Interviewer: The target is a thioredoxin domain-containing protein from Cystobacterineae: MAVVSLDSRSFGPTLGRPGTLLIDWWARWCSPCRIFGPVFEGMAERYPDITFARVEVNGQPELVEVMGVQVLPTLMVFRDGFLLLHHVGVLLEPMLEDVIRQALALDMDEVRRKLAEYRASQARVRVGLHGV

The starting binder is a nanobody, numbered sequentially: QVQLVESGGGLVQAGGSLKVSCAASGRSISFTPMAWFRQAPGKEREFVSGIDSNGNTKYADSVKGRFTISRDNTKNTVSLQMDSLKPEDTAVYYCAATLLLYGPYTRVSDLDYWGQGTQVTVSS

How does it sit?

Designer: Structures and outcomes here are computed, not measured, with each effect reflecting how a predicted interface is rated. The binder's CDR3 pairs backbone to backbone with the target's strand at L84 and reaches the helix carrying E110 and K114. CDR2 meets that strand around H87, while CDR1 lies against the target helix bearing D98 and Q102.

Interviewer: What does S to N at position 53 do?

Designer: The binder's S53 only grazes target L85, H86 and H87. The change is predicted to boost binding, making this variant the current lead. N53 hydrogen-bonds to the backbone of target H86, probably because its longer side chain can reach the strand.

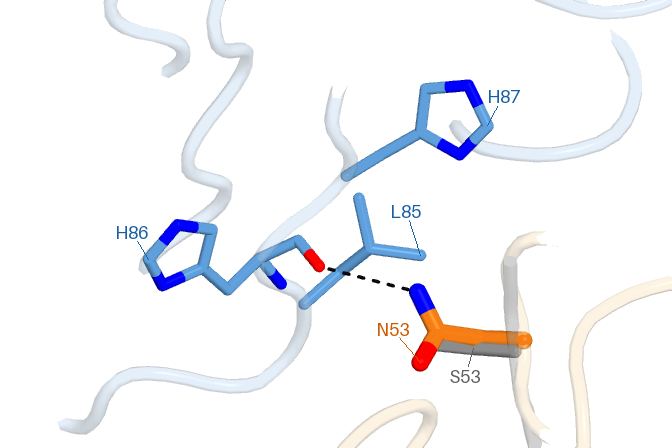
S to N at position 53, with the old side chain gray, the new one orange, and target L85, H86 and H87 blue. These views use one predicted model apiece and draw its polar contacts as dashes; only those that persist from model to model count as bonds in the text.

Interviewer: And F to S at position 31?

Designer: F31 nestles among target L85, L91, M95, D98 and V99. The calculation disfavors the change. Serine hydrogen-bonds to target Q102, which apparently cannot repay uncovering a largely hydrophobic patch.

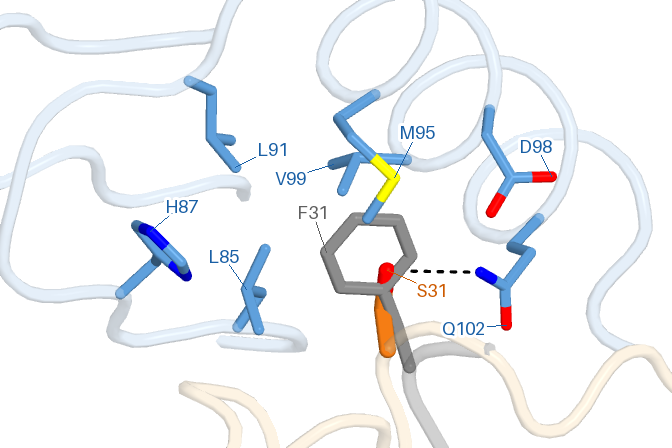
F to S at position 31, near target L85, M95, V99 and Q102.

Interviewer: How about S to T at position 28, Y to G at 102 and D to E at 110?

Designer: S28 hydrogen-bonds to target Q102, Y102 covers target L83 through H86, and D110 skims target K114. This variant is a far poorer predicted binder. G102 pairs with the backbone of target L84, but the ring's packing disappears and binder L101 loses its own pairing. Glycine may loosen the loop, though the changes aren't separated.

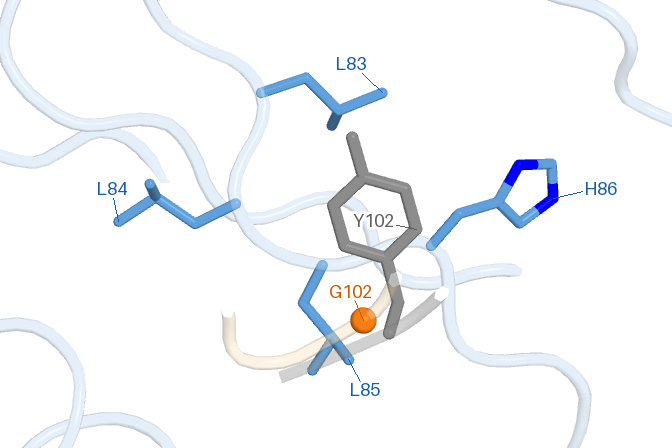
Y to G at position 102, beside target L83 through H86.

Interviewer: What about D to Q at position 110 with Y to E at 113?

Designer: D110 scarcely reaches target K114, and Y113 hydrogen-bonds to target E110. The pair is predicted to diminish binding sharply. No reliable pose emerges, so repulsion between the new glutamate and target E110 is only a guess.

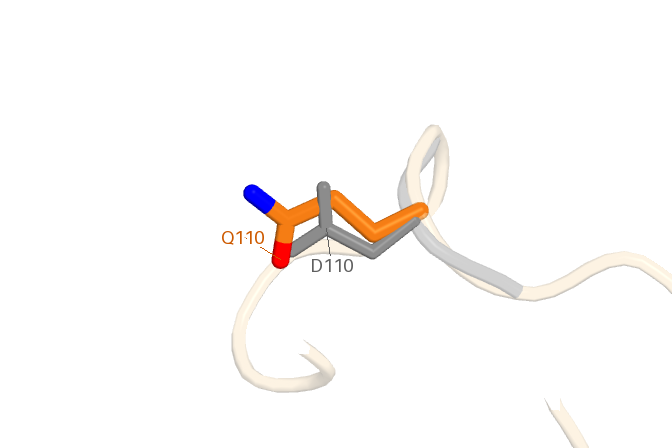
D to Q at position 110, overlaid on the current lead's pose, with no target residue near enough to draw.

Interviewer: And R to K at position 27?

Designer: R27 just brushes target L106. The change is predicted to be harmful. Lysine brushes the same residue, while binder S30 and Y113 lose hydrogen bonds to target Q102 and E110. The local contacts don't explain this.

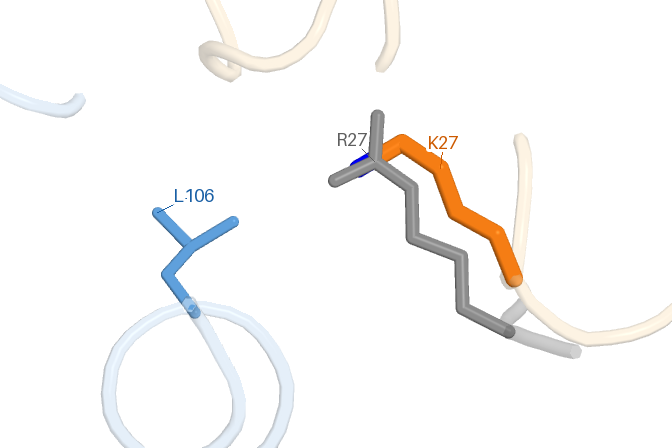
R to K at position 27, beside target L106.

Interviewer: What happens with Y to F at position 113?

Designer: Y113 donates that hydrogen bond to target E110. The calculation strongly disfavors the change. Phenylalanine makes no lasting target contact, suggesting that the tyrosine hydroxyl anchors this end of CDR3.

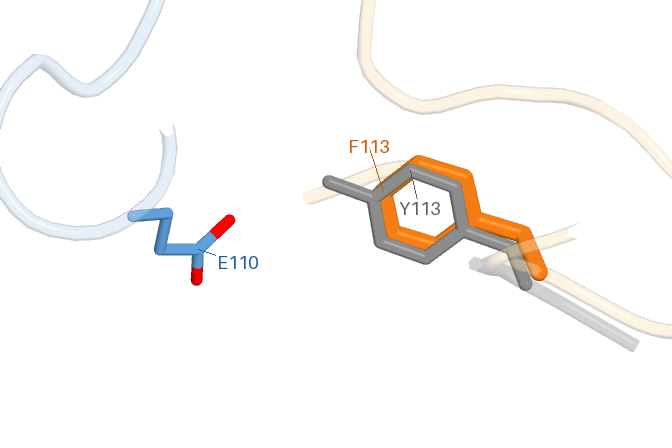
Y to F at position 113, beside target E110.

Interviewer: Suppose we combine F to M at position 31, L to Y at 101 and Y to H at 102?

Designer: F31 fills the hydrophobic patch, L101 touches target L85, Q102 and L106, and Y102 lies along the strand. The result is a poorer predicted binder. Y101 adds contacts, but M31 reaches only target M95 and V99, and H102 misses target H86. The lost packing may outweigh the gains.

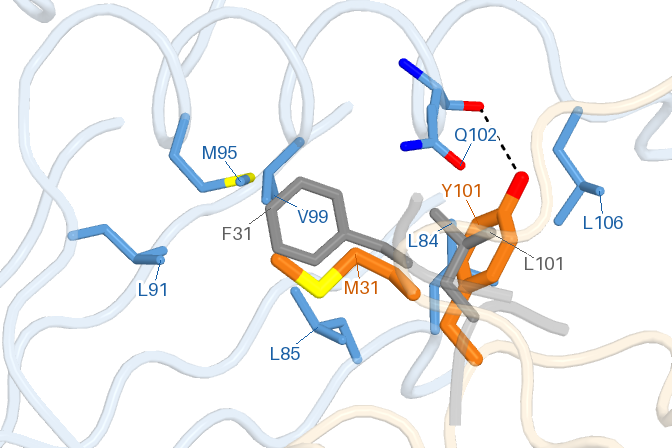
F to M at position 31 and L to Y at 101, near target L85, M95, V99 and Q102.

Interviewer: And T to H at position 98 with Y to S at 102?

Designer: T98 has no stable target contact, while Y102 covers the strand and hydrogen-bonds to the backbone of target L83. The calculation favors this variant, which becomes the current lead. S102 pairs with the backbone of target L84, touches L85 and hydrogen-bonds to the backbone of H86. Closer strand pairing plausibly helps, although H98, still without a steady contact, could contribute indirectly.

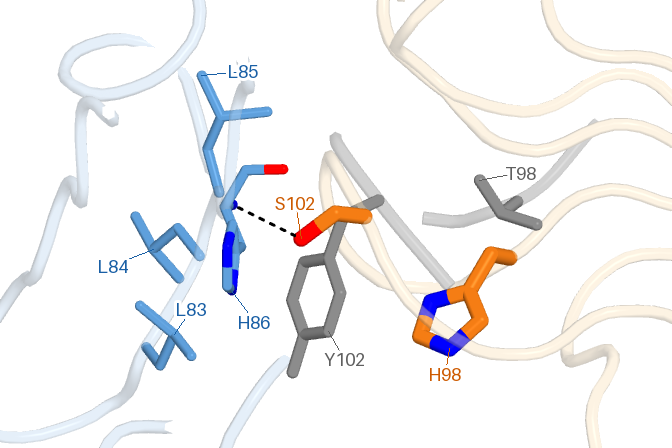
Y to S at position 102 and T to H at 98, with target L83 through H86.

Interviewer: What of S to T at position 28, L to G at 100 and S to G at 102?

Designer: S28 bonds to target Q102, L100 rests on target L84 and V111, and S102 holds the strand. Predicted binding is greatly diminished. The pose shifts, and although T28 bonds to target D98 and Q102, the leucine's packing and the serine's bond to target H86 vanish. The glycines may leave CDR3 too flexible.

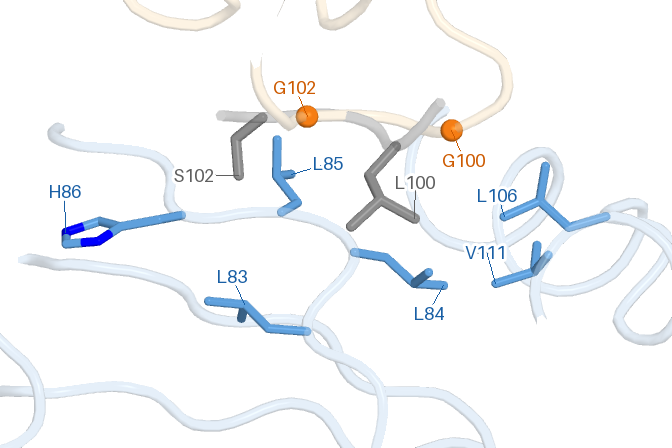
S to G at position 102 and L to G at 100, near target L84, H86 and V111.

Interviewer: How about S to D at position 28, S to R at 30 and L to M at 101?

Designer: Both serines hydrogen-bond to target Q102, S30 also to D98, and L101 touches target L85, Q102 and A103. Together the changes are predicted to be helpful, and all enter the current lead. R30 forms a salt bridge with target D98, and M101 extends its packing to target V99 and L106. Those gains may offset placing binder D28 near the similarly charged target D98, but individual credit is unclear.

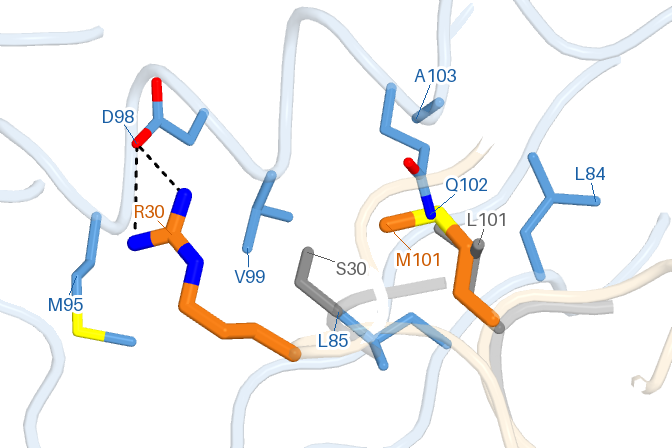
L to M at position 101 and S to R at 30, near target L85, D98, V99 and A103.

Interviewer: And N to D at position 53, S to T at 102 and S to Y at 109?

Designer: N53 and S102 both bond to the backbone of target H86, while S109 grazes target K114. This combination is heavily disfavored by the calculation. Its placement is too uncertain for contacts to explain why, though aspartate's side chain cannot donate a hydrogen bond as asparagine's can.

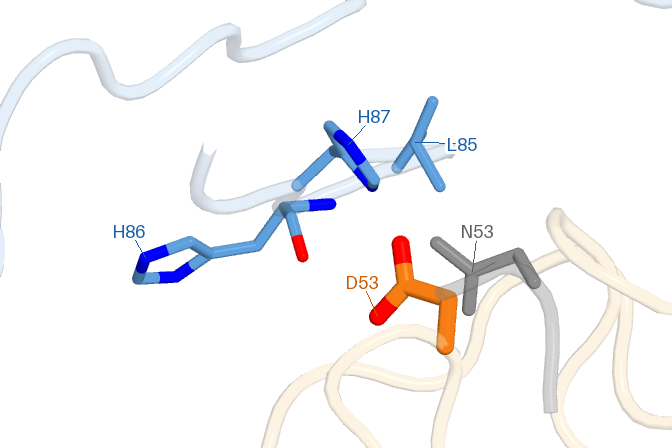
N to D at position 53, with target L85, H86 and H87.

Interviewer: What about reverting D to S at position 28, N to S at 53 and M to L at 101?

Designer: D28's backbone bonds to target Q102, N53 bonds to the strand, and M101 spans strand and helix. The reversions give a much poorer predicted binder. Both serines make only glancing contact, and leucine misses target V99 and L106. Losing N53 probably contributes, given its earlier effect alone.

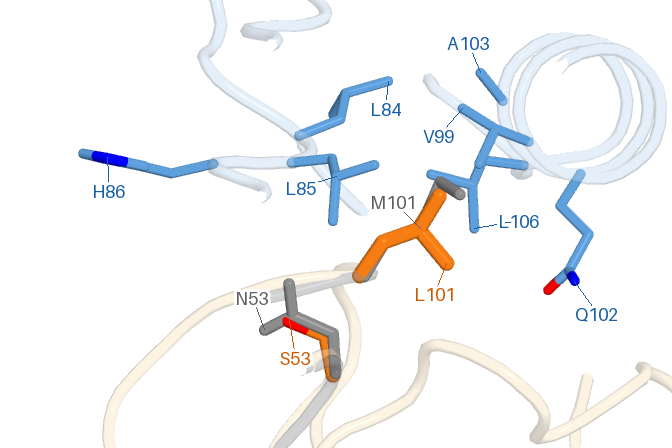
M to L at position 101 and N to S at 53, near target H86, V99 and L106.

Interviewer: And S to Y at position 102 alone?

Designer: S102 hydrogen-bonds with the backbone at target L84 and H86. Restoring tyrosine is predicted to diminish binding. It covers target L83 through H86 but makes neither bond, suggesting that hydrogen bonding matters more here than bulk.

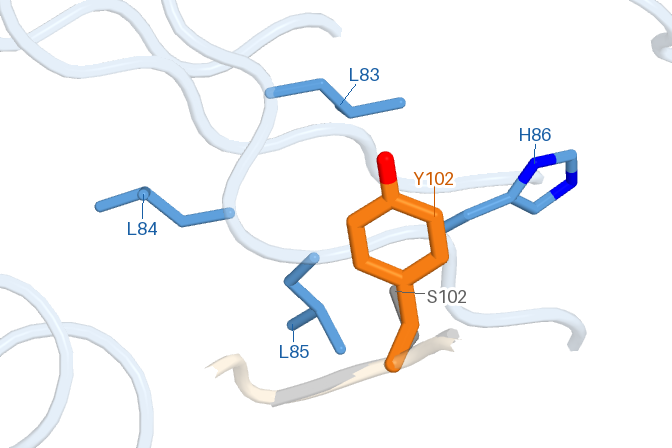
S to Y at position 102, beside target L83 through H86.

Interviewer: What follows from L to D at position 99, L to W at 100 and D to S at 112?

Designer: L99 leans on target E110, V111 and K114, L100 touches target V111, and D112 forms a salt bridge with target K114. The set is predicted to be very harmful. D99 takes over the bridge but sits near target E110, W100 packs more widely, and S112 hydrogen-bonds to target K114. Charge repulsion may contribute, as may the loss of binder R30's salt bridge.

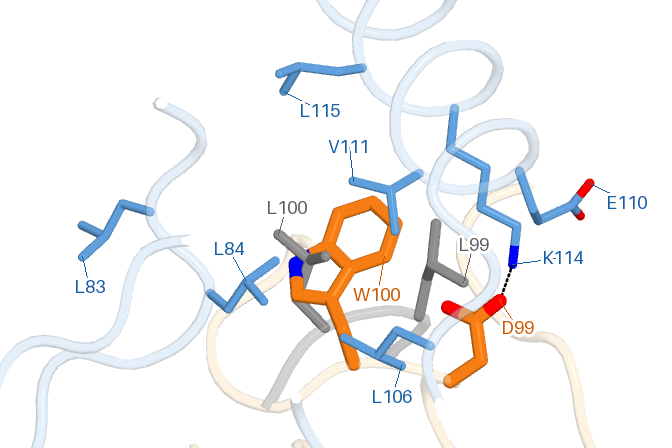
L to D at position 99 and L to W at 100, near target L106, E110, V111 and K114.

Interviewer: And R to F at position 30 with N to G at 54?

Designer: R30 pairs with target D98, while N54 touches target H87 and bonds to the backbone of V88. The calculation strongly disfavors this variant. F30 settles on target M95, and G54 has no persistent contact. The new packing seems a poor substitute for those polar interactions.

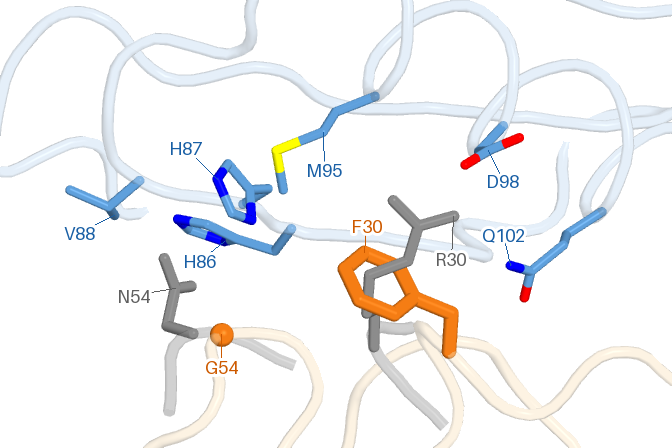
N to G at position 54 and R to F at 30, near target H87, V88, M95 and D98.

Interviewer: Which design comes out best?

Designer: The current lead, carrying D28, R30, N53, H98, M101 and S102. It is a far better predicted binder than the start, with a confidently modelled interface: QVQLVESGGGLVQAGGSLKVSCAASGRDIRFTPMAWFRQAPGKEREFVSGIDNNGNTKYADSVKGRFTISRDNTKNTVSLQMDSLKPEDTAVYYCAAHLLMSGPYTRVSDLDYWGQGTQVTVSS

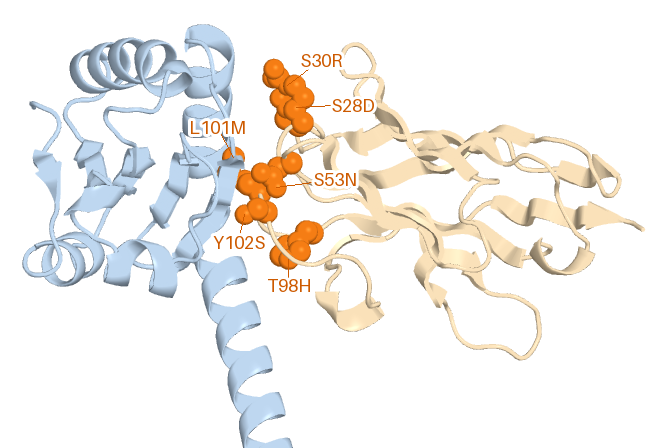
The final complex, with the target pale blue, the binder pale orange and changed side chains as orange spheres.

Interviewer: So what does this target want?

Designer: The predictions favor hydrogen bonds to the target strand's backbone, through binder asparagines at 53 and 54, the main chain at 101 and a small serine at 102. They favor hydrophobic cover from binder F31 and M101 between strand and helix, with leucines at 99 and 100 against target V111. Around that core, binder R30, D112 and Y113 complement target D98, K114 and E110, respectively.

They disfavor serine at binder position 31, lysine at 27, tyrosine at 102 and removing the hydroxyl at 113. Combined changes also argue, less directly, against glycines in the contacting loops and acidic side chains near target E110.